# A helical minibinder against a CsbD-like domain

The site on this CsbD-like domain-containing protein, from Pseudomonadota, posed an awkward chemical problem. It consisted of two glycine-containing loops and the helices beside them, so much of its surface was main chain, interspersed with aromatic and charged side chains. An 85-residue binder had to meet all three from a pair of helices. All structures and binding effects here were computed rather than measured, and may be mistaken.

Target sequence: MNWDQVKGNWKQVKGKAQQMWGDITDDELDVIEGKREELVGRLQAKYGYTKEKAEEEADGWVQKL

Starting binder: SKEKERREKEAQLKRLLIVAPEGKVRIEEFKLQIKDAKYKIKQGIDVEKAKKELKKKKMRLTGSKKRLKIQQKDIKELQQELAQQ

Computed backbone of the complex, before any changes:
């Protein structure tokens, strides 16, 4: 998928984000709403990623959906 | 520069040393929640809800363990790199 498709299908794919990143809560998924920068910021906070690493992780996940 | 690279590695190591223990705590919490869900299923208490929680917490535990393993590897590599300078 691309990020526009993720945003439009967030309810369908958000559970798969928790398979990748188990520390992200249901409430945090609802705040993210499929937005790239929200997921990137959450990954930085939860896993100590740099912005660049968090972007790579998020973009890589989306490409595999 | 080499000084900038060292400062970036030190900053990353500090972040990982803060968040990795938090991940360990969450993993232990997931393990306890899994035990609780299994107990409820065995006792017939809210069985359908407990099955849903069990499946979800097992999924999150697997993901959180995988991320922690990566964090621990990164910590070791950064410590080794910084010690060689």
């Amino acid at each position: 998928m691309n990020w526009d498709q993720v945003k439009g299908n967030w309810k369908q794919v958000k559970g798969k984000a928790q398979q990748m990143w188990g520390d992200i809560t249901d409430d945090e998924l609802d705040v993210i709403e499929g937005k790239r920068e929200e997921l990137v910021g959450r990954l930085q906070a939860k896993y100590g990623y740099t912005k660049e690493k968090a972007e790579e992780e998020a973009d890589g996940w989306v490409q595999k959906l | 520069s080499k000084e900038k690279e060292r400062r970036e590695k030190e900053a990353q190591l500090k972040r990982l040393l803060i968040v990795a223990p938090e991940g360990k705590v969450r993993i232990e919490e997931f393990k306890l929640q899994i035990k609780d869900a299994k107990y409820k299923i065995k006792q017939g208490i809210d069985v359908e809800k407990a099955k849903k929680e069990l499946k979800k917490k097992k999924m999150r535990l697997t993901g959180s363990k995988k991320r922690l393993k990566i964090q621990q590897k990164d910590i070791k590599e950064l410590q080794q790199e910084l010690a060689q300078q």

Each mutant was made from, and compared with, the best design so far, called the template. Mutations and numbered positions always belong to the binder.

## The target's G22 loop

The first mutation was R to A at position 60, in helix 2, where the arginine lay against target Q18 and G22 and hydrogen-bonded to the main chain of G22 and I24. It was predicted to be strongly deleterious. No reliable complex emerged, probably because a methyl group could neither reach the loop nor donate hydrogen bonds.

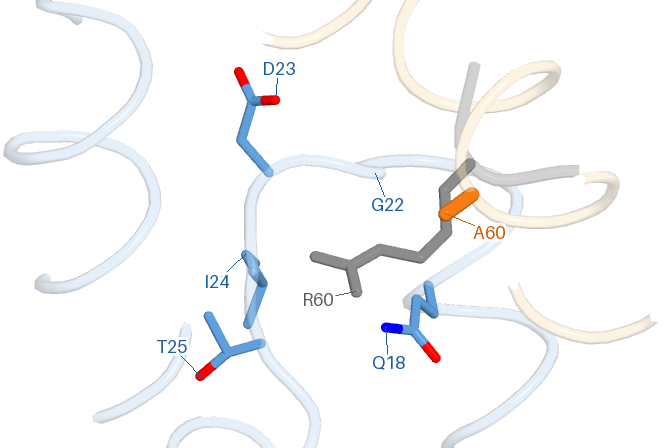
R to A at position 60 near target Q18, G22 and I24, with the old side chain gray, the new one orange and target residues blue. The close-ups each come from a single predicted structure, whose polar contacts are dashed; the description keeps to bonds found in a majority of the models.

In helix 1, F to L at position 30 replaced a ring that rested on target G22. The mutant was inferior by the score and could not be placed with confidence. Glycine leaves its backbone exposed, and a flat ring may have covered it better than a branched chain.

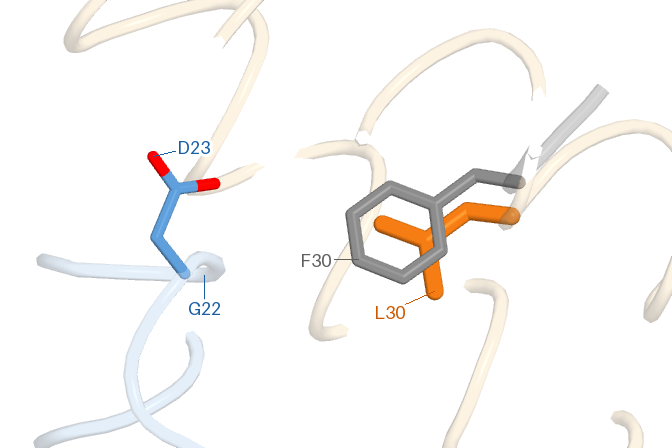
F to L at position 30, beside target G22 and D23.

R to K at position 60 kept the charge on the residue that held the backbone of target G22 and I24. By the model, this mutant was far less likely to bind, and its docking was uncertain. Charge alone evidently did not suffice; the broad guanidinium, with several donors, was probably needed to span the loop.

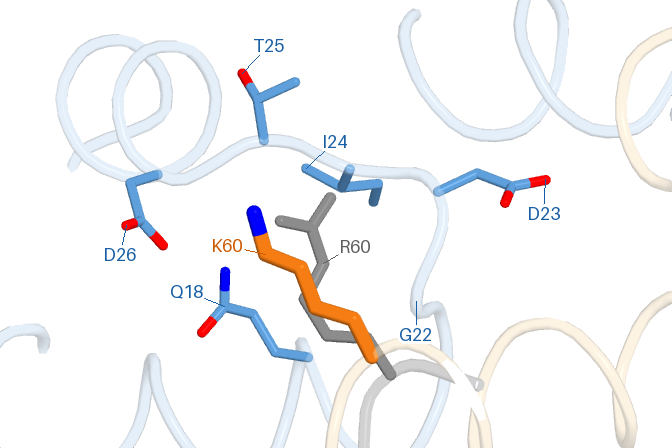
R to K at position 60, facing target Q18 and G22 to D26.

S to N at position 64, in helix 2, altered a residue that hydrogen-bonded to both the side chain and backbone of target D23. The predicted effect was neutral. Asparagine kept both bonds and added others to target G22 and Y47, while binder R67 lost its salt bridge to target E57. Gains and losses may have cancelled, and the serine stayed.

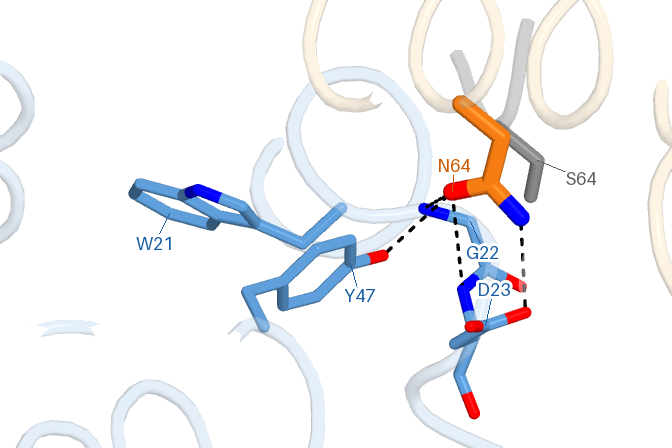
S to N at position 64, among target W21, G22, D23 and Y47.

## The target's Y47 region and the flanks

Near the end of helix 2, Q to I at position 71 removed a hydrogen bond to the backbone of target Y47. This mutant was superior by the score and became the template. Isoleucine packed against Y47, and that nonpolar contact may have outweighed both the missing bond and another lost between binder S64 and the backbone of target D23.

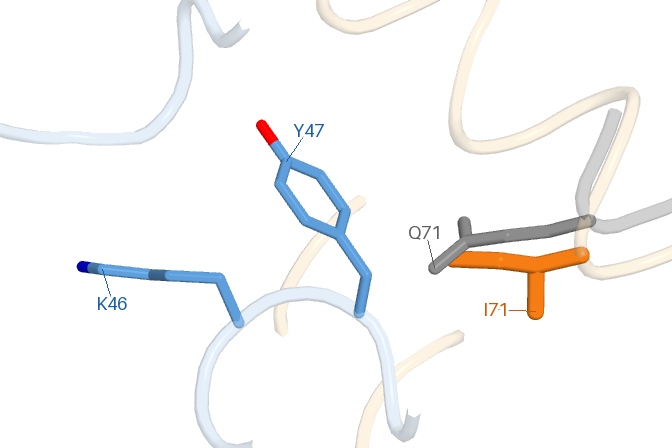
Q to I at position 71, beside target K46 and Y47.

E to V at position 22, in helix 1, changed a residue that only grazed target A45. The mutation was predicted to be deleterious. Valine found no lasting partner, and binder V19 lost touch with target K46. So marginal a contact did little to explain the result.

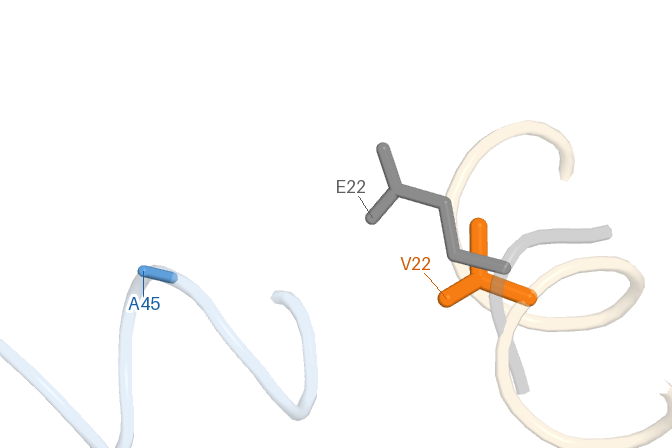
E to V at position 22, near target A45.

The next mutant combined E to K at position 22, at the fringe by target A45, with M to R at position 59, which lay on target Q19. It was less likely to bind, by the model. The lysine made no stable contact, while the arginine hydrogen-bonded to target Q18 and the backbone of G15. However, binder V19, R26 and I71 each lost a packing contact, so the local gain may have come with a poorer overall fit.

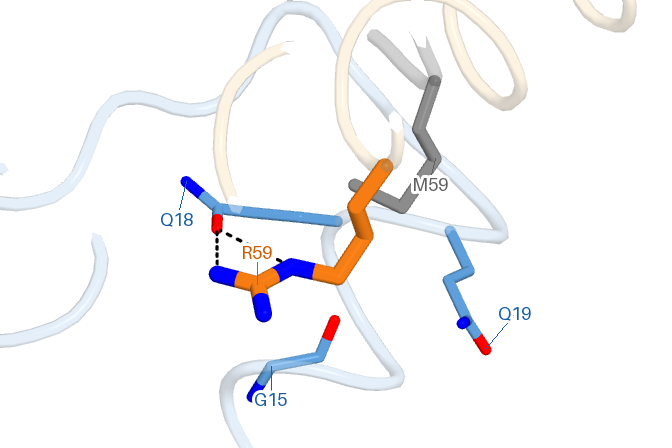
M to R at position 59, against target G15, Q18 and Q19.

Q to K at position 12 was paired with R to G at position 26, both in helix 1. The glutamine had bonded to the backbone of target G48, and the arginine had formed a salt bridge with target D23 while sitting near the like charge of K46. The pair was far inferior by the score, with no dependable pose. Either lost contact could have been responsible, as could the tendency of glycine to loosen a helix.

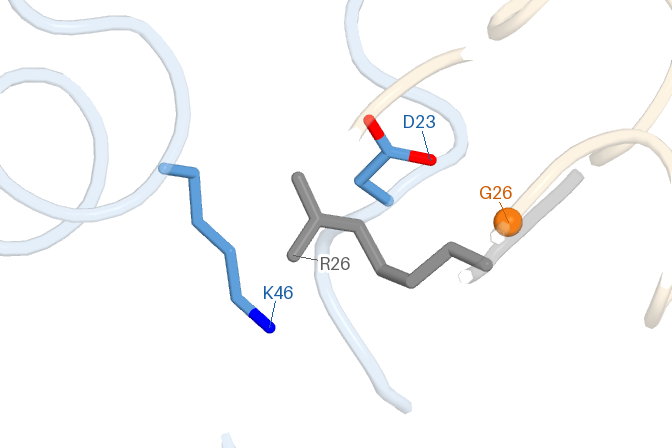
R to G at position 26, near target D23 and K46.

V to Q at position 19 came with E to L at position 22. The valine had nestled against target K46, Y47 and G48, whereas the glutamate just brushed A45. Together the mutations were predicted to be highly deleterious. Glutamine retained only Y47, leucine engaged nothing consistently, and binder I71 slipped off Y47. A polar group may have suited this patch poorly, although every mutant lacking the glutamate had fared worse.

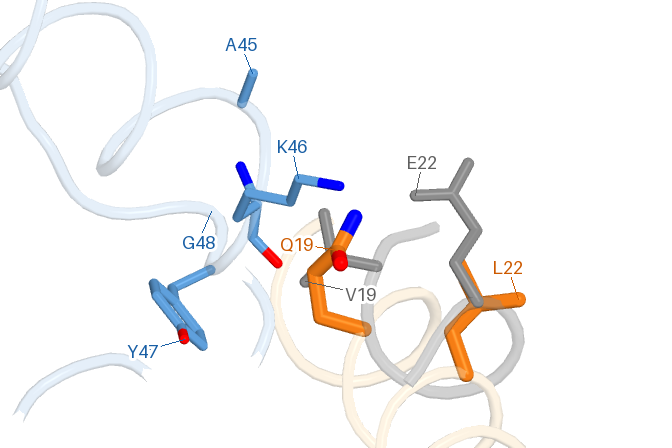
V to Q at position 19 and E to L at position 22, along target A45 to G48.

## The target's aromatic patch and its borders

L to F at position 16 accompanied R to Q at position 67. The leucine had touched target G48; the arginine had packed on target Y47, bonded to Y49 and the M20 backbone, and paired with E57. By the model, the mutant was more likely to bind, and it took over as template. Phenylalanine packed on Y49, while glutamine kept both hydrogen bonds and lay against W21 and Y47. Fuller coverage of the aromatics may have compensated for the salt bridge, but neither mutation could be credited alone.

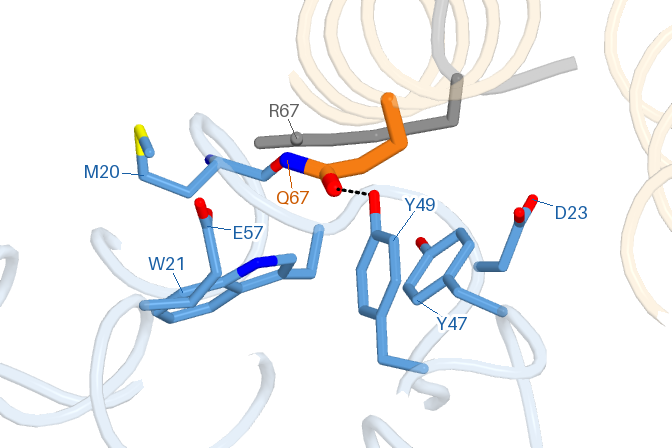
R to Q at position 67, among target M20, W21, Y47, Y49 and E57.

K to R at position 66 and Q to T at position 67 changed neighbours in helix 2, the first resting on target M20 and the second bonded to its backbone and to Y49. The result was much inferior by the score. Arginine picked up the M20 backbone and a salt bridge to E57. Threonine still touched W21 and Y47 but made neither hydrogen bond, perhaps because it was too short.

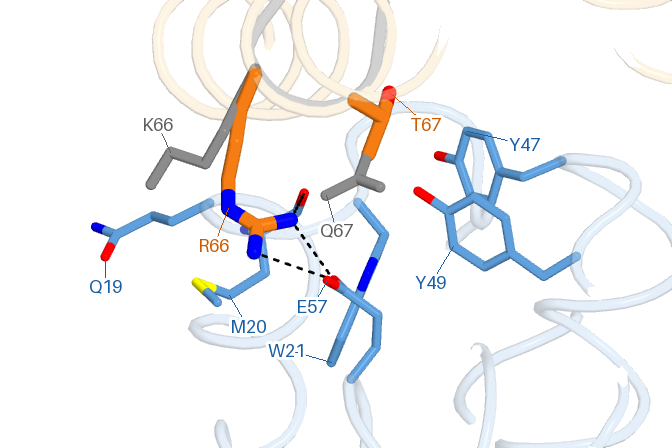
K to R at position 66 and Q to T at position 67, near target M20, W21, Y47, Y49 and E57.

Q to N at position 12 and R to Y at position 60 replaced residues that held target main chain, the former at G48 and the latter at G22 and I24. The predicted effect was severely deleterious. Asparagine merely skimmed target T50, and tyrosine packed on Q18 and G22 without bonding to the loop. A new salt bridge from binder D74 to target K53 apparently could not replace those anchors.

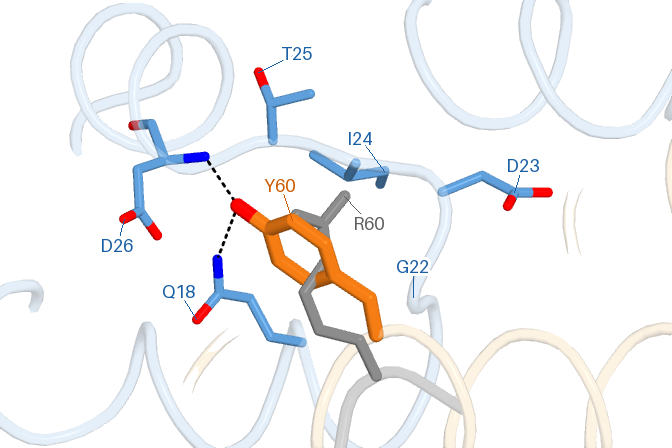
R to Y at position 60, facing target Q18 and G22 to D26.

Q to S at position 12 changed only the residue bonded to the backbone of target G48. The model made this mutant less likely to bind. Serine, like asparagine, had only a faint contact with target T50, suggesting that the bond required glutamine's reach.

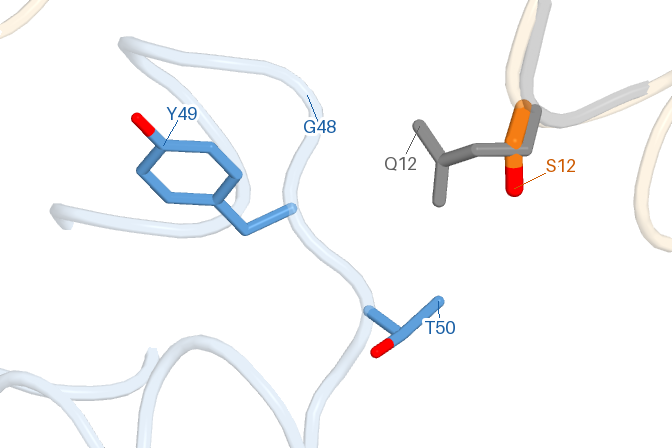
Q to S at position 12, near target G48, Y49 and T50.

## Around target G22 and D23

F to L at position 30 was tried again on the current template, where the ring lay on target G22. It was predicted to be strongly deleterious. Leucine held no persistent contact, and binder K56 and M59 both lost target Q18, as though the ring had helped seat the other helix too.

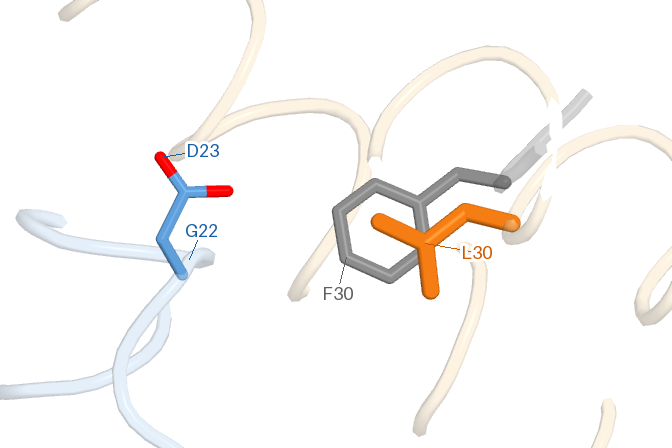
F to L at position 30 in the later template, beside target G22 and D23.

F to K at position 30 and R to Y at position 60 together replaced two residues that converged on target G22. By the score, this mutant was far inferior. Lysine formed a salt bridge with target D23, and tyrosine hydrogen-bonded to Q18 and D26, but neither touched G22. These side-chain partners seemed poor substitutes for the loop backbone.

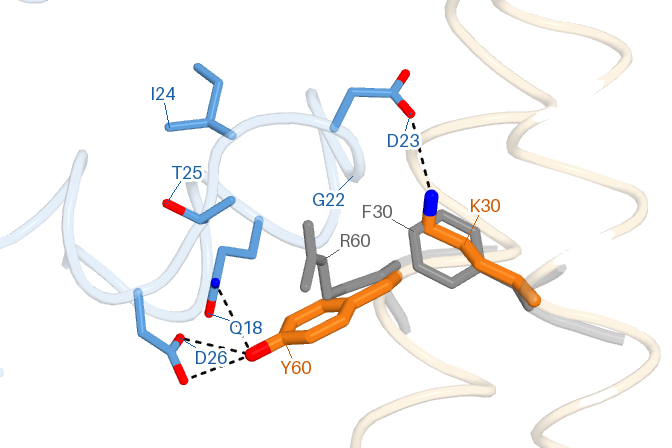
F to K at position 30 and R to Y at position 60, around target Q18, G22, D23 and D26.

R to N at position 26 was combined with I to Q at position 71, restoring the original residue there. The arginine had been salt-bridged to target D23, and the isoleucine had packed on Y47 and Y49. The combination was predicted to be beneficial and became the template. Asparagine hydrogen-bonded to D23, glutamine regained the Y47 backbone while touching Y49, and binder F16 and I70 added packing on target G48 and Y49, respectively. Since isoleucine had earlier been preferred, either the asparagine carried the gain or the preference at position 71 depended on its surroundings.

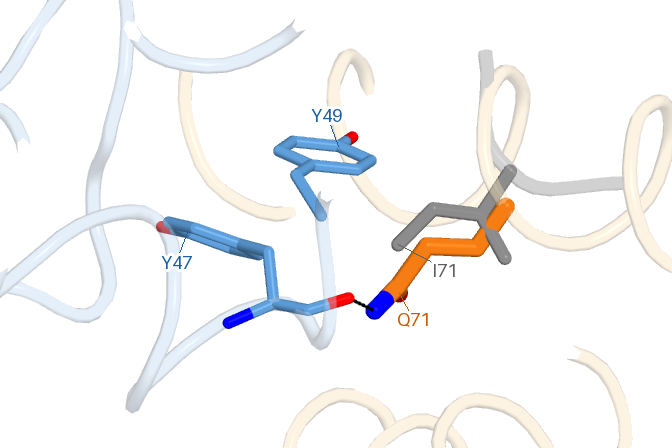
I to Q at position 71, beside target Y47 and Y49.

S to I at position 64 removed the hydroxyl of a residue doubly bonded to target D23. This mutant was much less likely to bind, by the model. Isoleucine made neither bond and settled on target G22, which binder F30 no longer touched. As asparagine had been tolerated, lost polarity probably mattered more than size alone.

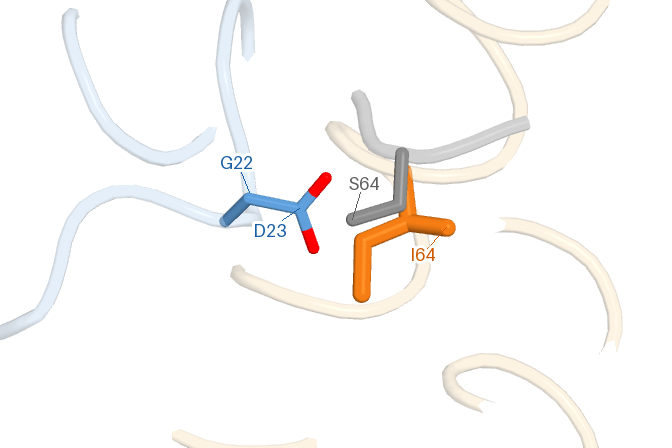
S to I at position 64, beside target G22 and D23.

## What this target wants

The best design was far superior to the start by the score, with a confidently predicted interface. Its net mutations were L to F at position 16, R to N at position 26 and R to Q at position 67.

Final binder: SKEKERREKEAQLKRFLIVAPEGKVNIEEFKLQIKDAKYKIKQGIDVEKAKKELKKKKMRLTGSKKQLKIQQKDIKELQQELAQQ

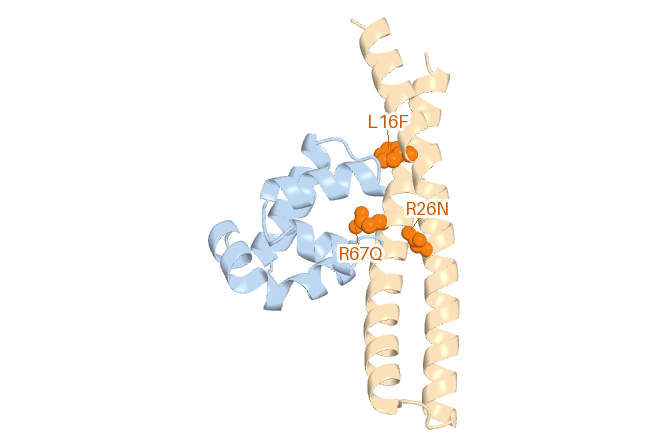
The final complex, with the target pale blue, the binder pale orange and side chains that differ from the start as orange spheres.

Above all, the predictions favored holding the target's exposed main chain. At its G22 loop, that meant arginine at position 60, a flat ring at position 30 and a small polar residue at position 64 for D23, which asparagine at position 26 also engaged. At the other loop, they favored glutamine at position 12, long enough to reach target G48.

The target's tyrosines were well served in the models by phenylalanine at position 16, valine at 19 and glutamine at 67, with glutamine or isoleucine at 71 depending on context. The predictions argued against shortening the hydrogen-bonding side chains at positions 12, 60 and 67, making position 64 nonpolar, or replacing the glutamate at position 22, for reasons that remained unclear. Nor did they favor giving up backbone contacts in exchange for new salt bridges.